Interviewer: What surface of the target does the binder cover?

Designer: The target is a DUF4440 domain-containing protein from Burkholderiaceae. The helical, 70-residue binder covers a largely hydrophobic patch of strands, bordered by helices and by loops bearing serines and arginines. Every structure and binding outcome here is computed, with nothing measured.

Interviewer: The target sequence is: MTTGPDFFDLAHKLEDTRWQLLLNADANALTDLLSDDLQFVHSSGLKDDKTNYLDAVRAGTVIYRSANSRIETVVPLGDESFVASGALKMEATVRGTERSLHSLFMVVWRREQETWRLVAHQTTLLPA

The starting binder is: SSIYKEAIEEAKKMFEKNPKKGLKMLEEILDEVEEELKKNDLSKETRKELEKVKKELEDLIAENTLLIMQ

Computed backbone of the complex, before any changes:
Amino acid sequence: MTTGPDFFDLAHKLEDTRWQLLLNADANALTDLLSDDLQFVHSSGLKDDKTNYLDAVRAGTVIYRSANSRIETVVPLGDESFVASGALKMEATVRGTERSLHSLFMVVWRREQETWRLVAHQTTLLPA
Amino acid sequence: SSIYKEAIEEAKKMFEKNPKKGLKMLEEILDEVEEELKKNDLSKETRKELEKVKKELEDLIAENTLLIMQ
């Protein structure tokens, strides 16, 4: 019997929560899910901090319509953090144009006091 | 051939080095194309060519915007 959390279920719940906030365009709730140390590396190679990432979400240029995210691997880093990786298929409207994206992702989550927060996120775009 | 082809290729190359700047260049080209499409004296062939360029820019802008967000 382990004394630590079930990190796979936690990673799944956190990723699902993050996507529900994006699908609902809830940037205020998303702010609470992101670490002040956030490093968000996009498929383009652009790297955002928390402020820049939230500014982009609030701009509303991308309207997320669906996301199918699957957690494939979780590696605990003690009891207060973990690395997770998986795959995403996502559909969005960008300035009225429909687009879809298929990518791999790697994320780091860390418990900050009593709240789990996203610390790092990186994607690798998969060919169509 | 389109008079915008060279400008679009320049913007695509810039996107590889500086994604936000490259995207802004594409948006500026789209603004110019849309301004041209407002002219009342366009031939049918010129209007058709501009609409094709507009569609290409809209597709590129949508794709590159998503790559900056994901």

How do they meet?

Designer: Mostly through the end of the binder's third helix. The backbone of binder residues 67 to 69 hydrogen-bonds to target H42 and S44, while the terminal Q70 nestles among target W19, Y64, M90 and L101. This design is the current lead, against which replacements are compared until another displaces it.

Interviewer: What happens with F15I and L66N in the binder?

Designer: The pair ranks far worse, with no reliable pose. In the current lead, F15 in helix 1 rests on target S44, and L66 in helix 3 contacts target V62, M90, R99 and L101. Polar asparagine probably suits that greasy patch poorly, but either replacement could be responsible.

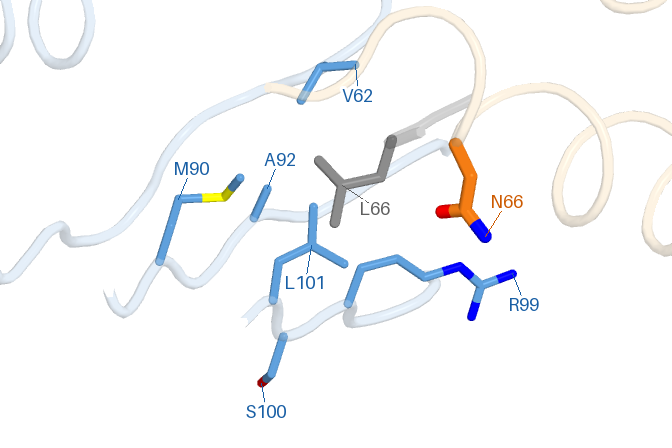
L66N near target V62, M90, R99 and L101, with the old side chain gray, the new one orange and target residues blue. The close-ups each come from a single predicted structure, whose polar contacts are dashed; the text follows the consensus of the predictions, so the two can differ.

Interviewer: And L66F with L67I?

Designer: Predicted binding is greatly reduced, and the placement becomes uncertain. Binder L67 normally lies against target S44 and L125. Both new residues are hydrophobic, so shape may be the problem, whether the bulky ring or isoleucine's branch near the backbone.

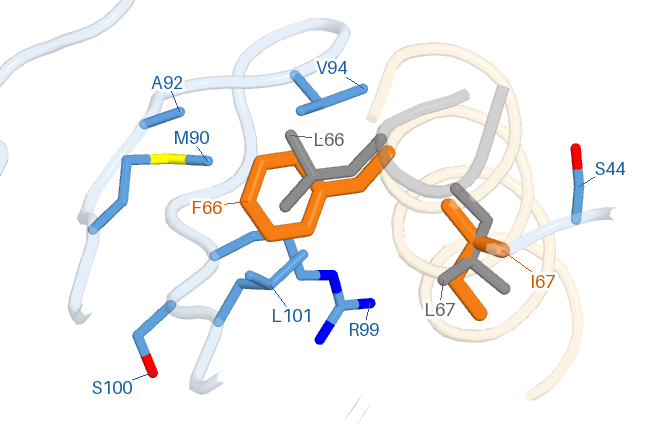
L66F and L67I beside target S44, M90, R99 and L101.

Interviewer: How about E27W with L66H?

Designer: That is computed to be highly unfavorable, leaving no trustworthy pose. Tryptophan cannot keep the salt bridge from E27, in helix 2, to target R95, and histidine brings a polar ring to the leucine's patch. Their effects cannot be separated.

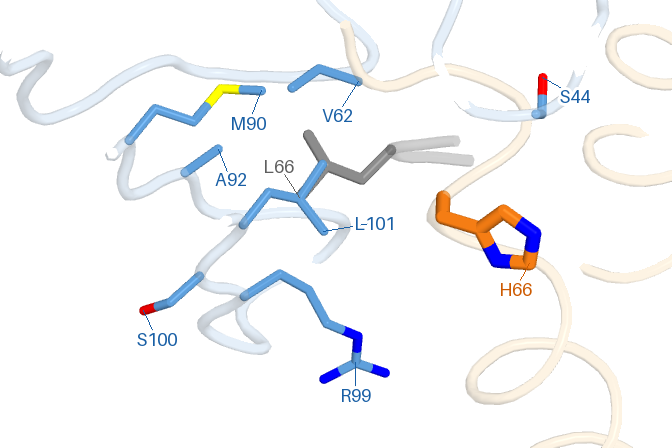
L66H among target V62, M90, R99 and L101.

Interviewer: What do K5E and D59E do?

Designer: Predicted binding is essentially unchanged, so the current lead stays. Position 5, in helix 1, makes no consistent contact either way. D59, in helix 3, has a salt bridge and backbone hydrogen bond to target R99. The longer glutamate only grazes that arginine, but binder A62 now touches it, perhaps compensating.

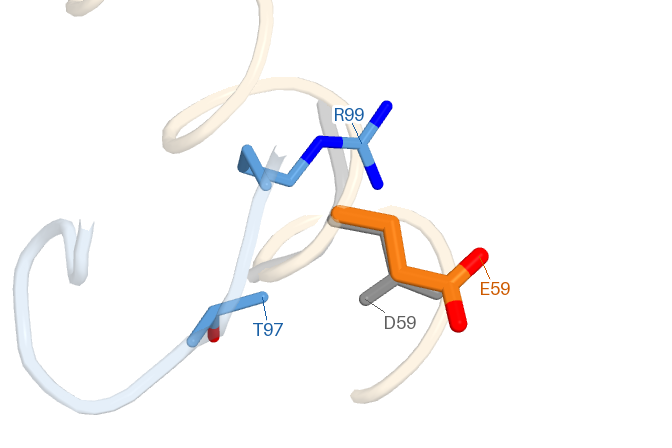
D59E next to target T97 and R99.

Interviewer: What about A62D with L67F?

Designer: Predicted affinity is lower, and no dependable pose emerges. Binder A62, in helix 3, sits against target V94 and T97, where a charge may be awkward. Phenylalanine could also crowd the target's S44 loop.

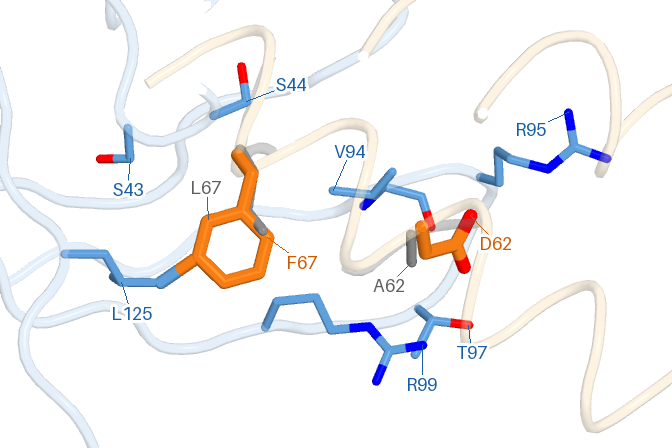
L67F and A62D with target S43, S44, V94, T97 and L125.

Interviewer: How does M69A fare?

Designer: It is predicted to be tolerated, with no real gain, and is not kept. Methionine reaches target A56, V57 and V62. Alanine retains only V62 of those, plus the backbone hydrogen bond to target H42. Neighboring contacts shift, and binder E63 pairs with target R99. The long side chain seems dispensable.

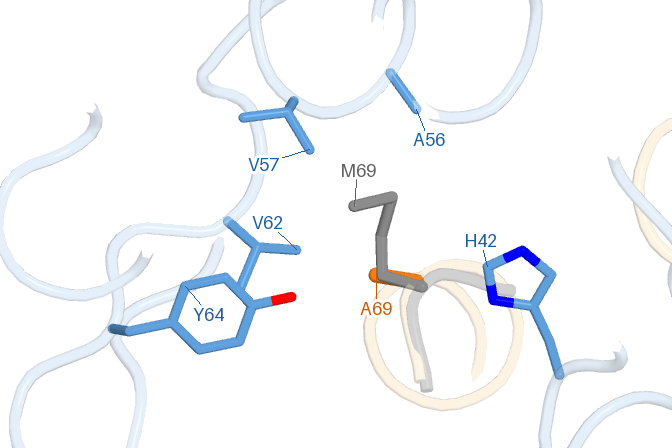
M69A facing target H42, A56, V57 and V62.

Interviewer: And D59E together with M69L?

Designer: This round ranks worse, without a convincing pose. D59E made little difference alongside K5E, so suspicion falls on leucine, though it is not isolated. Its branched shape may fit against target A56, V57 and V62 less easily than flexible methionine or small alanine.

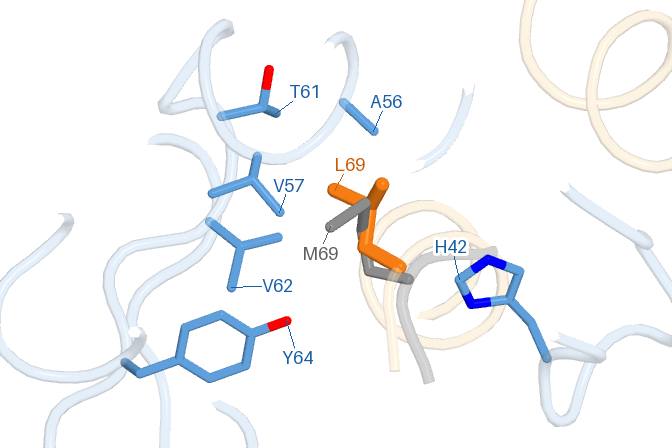
M69L near target H42, A56, V57 and V62.

Interviewer: What does A62E do?

Designer: It is predicted to be severely damaging, and the binder has no settled position. This single replacement suggests that the spot against target V94 and T97 cannot take a long, charged side chain, even with target R99 nearby.

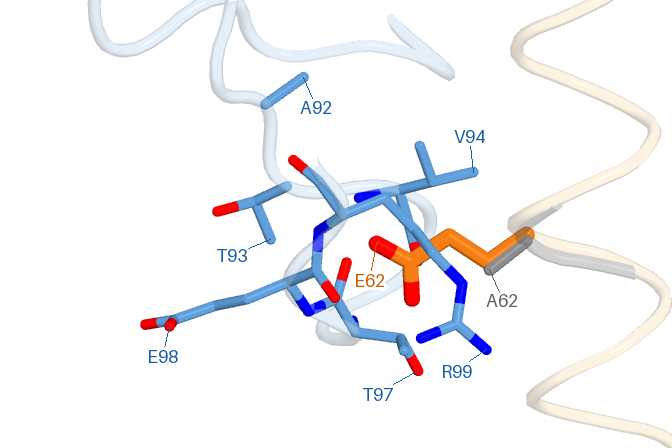
A62E laid onto the earlier design's pose, beside target V94, T97, E98 and R99.

Interviewer: How about F15Y with M69K?

Designer: Predicted affinity is much lower, with the pose in doubt. Tyrosine adds a hydroxyl to the ring that meets target S44, and lysine brings a charge toward target A56, V57 and V62. Burying that charge would be costly, though tyrosine may contribute too.

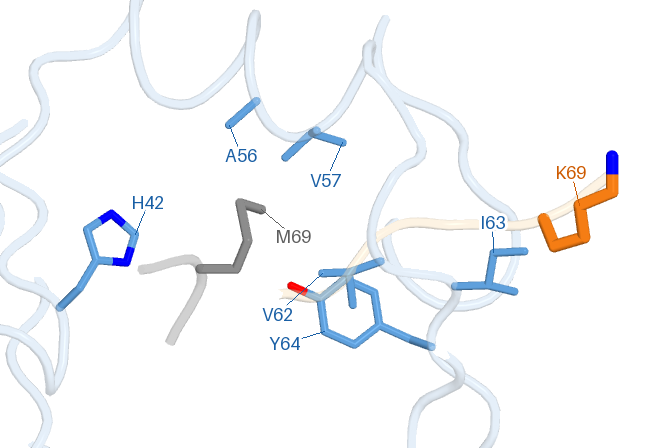
M69K laid onto the earlier design's pose, near target H42, A56, V57 and V62.

Interviewer: And F15V?

Designer: Predicted binding is reduced, again without a reliable pose. Valine may be too short to reach target S44 or to support the binder's own helices. Since isoleucine and tyrosine also appear in poorer designs, phenylalanine's particular shape and nonpolar ring may matter.

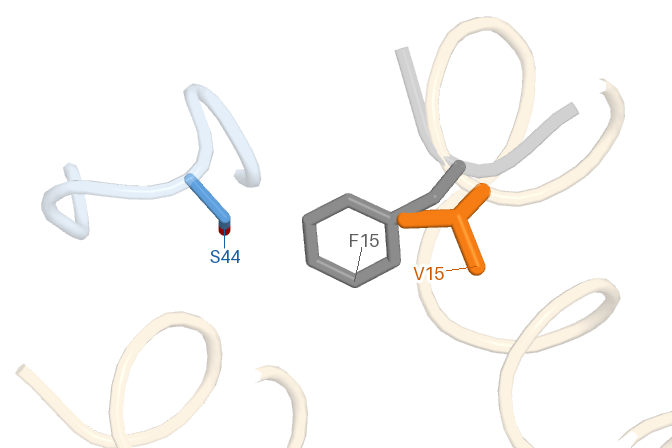
F15V beside target S44.

Interviewer: What happens with A62Y?

Designer: It ranks much worse, and no clear placement is found. Tyrosine is uncharged but far larger than the alanine against target V94 and T97. Taken with aspartate and glutamate, it suggests there is simply little room.

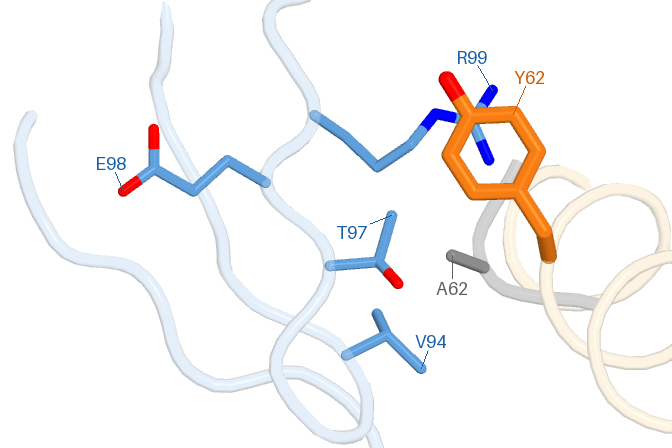
A62Y near target V94, T97, E98 and R99.

Interviewer: What about T65A with L66I?

Designer: Predicted affinity is much higher, and this becomes the current lead. Alanine at 65, in helix 3, keeps threonine's contact with target V94 but drops target T61. Isoleucine leaves target V62 and M90, keeps R99 and L101, and gains V94 and L125. Nearby, binder L67 meets target S43, M69 reaches target Y53, and Q70 hydrogen-bonds to target S103, although a few other contacts disappear.

Interviewer: Which replacement accounts for that?

Designer: Neither is isolated. Alanine favors helices and takes less space, while isoleucine stays aliphatic, unlike the asparagine, phenylalanine and histidine tried there. Together they may seat the helix end more snugly.

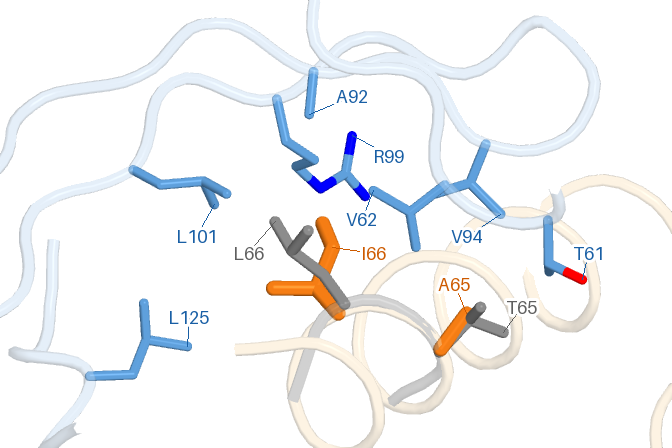
L66I and T65A among target T61, V62, V94, R99, L101 and L125.

Interviewer: How does K20Y fare?

Designer: It is computed to be strongly unfavorable, with no credible pose. In the current lead, K20 in helix 2 lies along target L46 and forms a salt bridge with target D48. Lysine offers both a greasy stem and a positive tip, and a neutral ring probably cannot fill both roles.

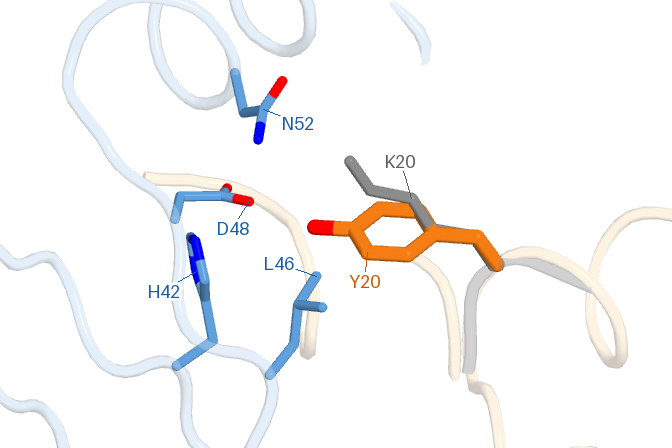
K20Y laid onto the earlier design's pose, near target H42, L46, D48 and N52.

Interviewer: And I68V?

Designer: Predicted affinity is lower. Valine keeps the backbone hydrogen bond to target H42 and adds a contact with target L46. Elsewhere, binder E34 pairs with target R95, while binder P19 loses target S44. Those contacts do not clearly explain the drop.

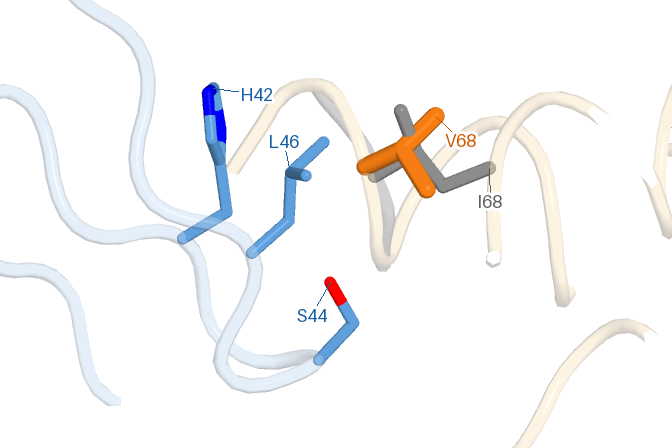
I68V beside target H42, S44 and L46.

Interviewer: What does L60Q do?

Designer: Predicted binding is about the same, so it is not carried forward. Neither leucine nor glutamine at this helix 3 position consistently touches the target, which may be why polarity matters little.

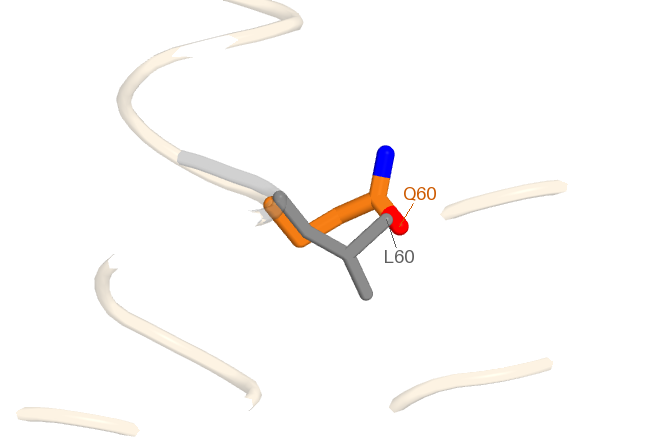
L60Q, with no target residue close enough to be drawn.

Interviewer: How about I61V?

Designer: It is predicted to be advantageous and becomes the current lead. Both residues, in helix 3, only brush target V94 and R95. The gains appear in helix 2, where L30 now rests on target R95 and E34 forms a salt bridge with it. Removing a methyl group may let that helix settle closer.

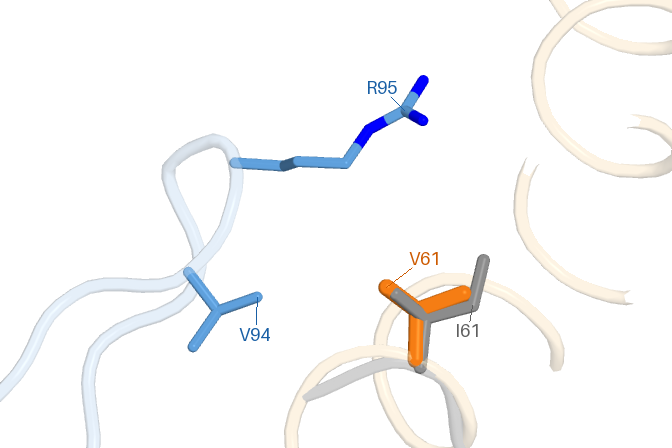
I61V near target V94 and R95.

Interviewer: And D31E?

Designer: That ranks worse, so aspartate stays. D31, in helix 2, forms a salt bridge with target R95, whereas glutamate holds no lasting contact. The charge is identical, so the extra length probably misplaces it.

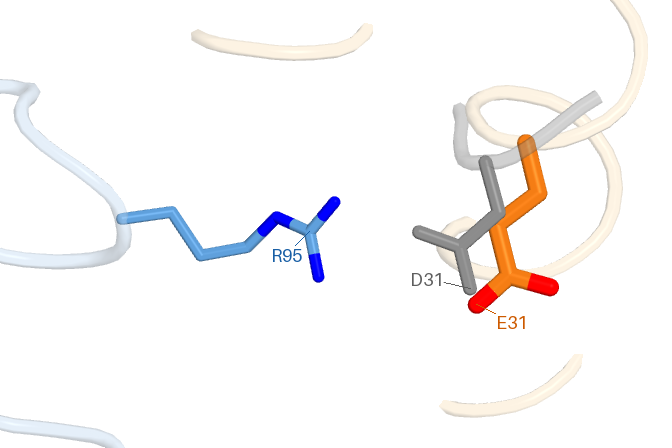
D31E beside target R95.

Interviewer: Which design is best overall?

Designer: The one carrying I61V, T65A and L66I, which ranks far better than the start and has a confidently predicted interface: SSIYKEAIEEAKKMFEKNPKKGLKMLEEILDEVEEELKKNDLSKETRKELEKVKKELEDLVAENAILIMQ

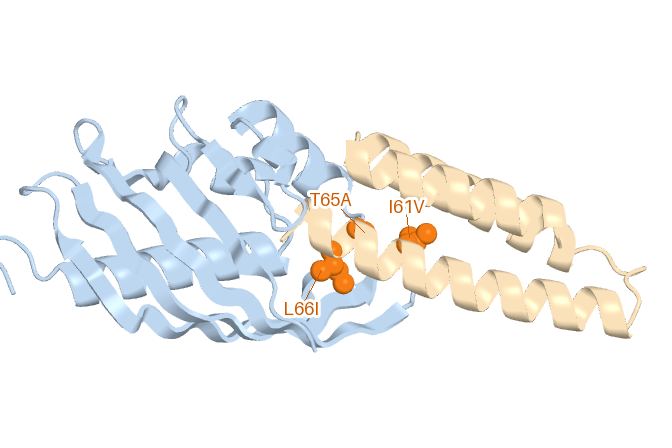
The whole final complex, with the target pale blue, the binder pale orange and side chains that differ from the start as orange spheres.

Interviewer: So what does this target want from a binder?

Designer: The predictions favor a closely fitted helix end: small alanine at binder 62, and alanine at 65 paired with isoleucine at 66, against the target's V94, R99, L101 and L125 patch. Binder L67, I68 and M69 present backbone to target H42, S43 and S44, with isoleucine preferred over valine at 68 and alanine tolerated at 69. Q70, never varied, hydrogen-bonds to target Y64, S103 and T123.

Around that, they favor binder F15 against target S44, K20 opposite target D48, and valine at 61, with L30, D31 and E34 meeting target R95. Avoid bulk or charge at binder 62, valine at 15, tyrosine at 20 and a longer acid at 31. Polar or aromatic residues at 66, isoleucine or phenylalanine at 67, and leucine or lysine at 69 also look unfavorable, though that evidence comes only from paired replacements.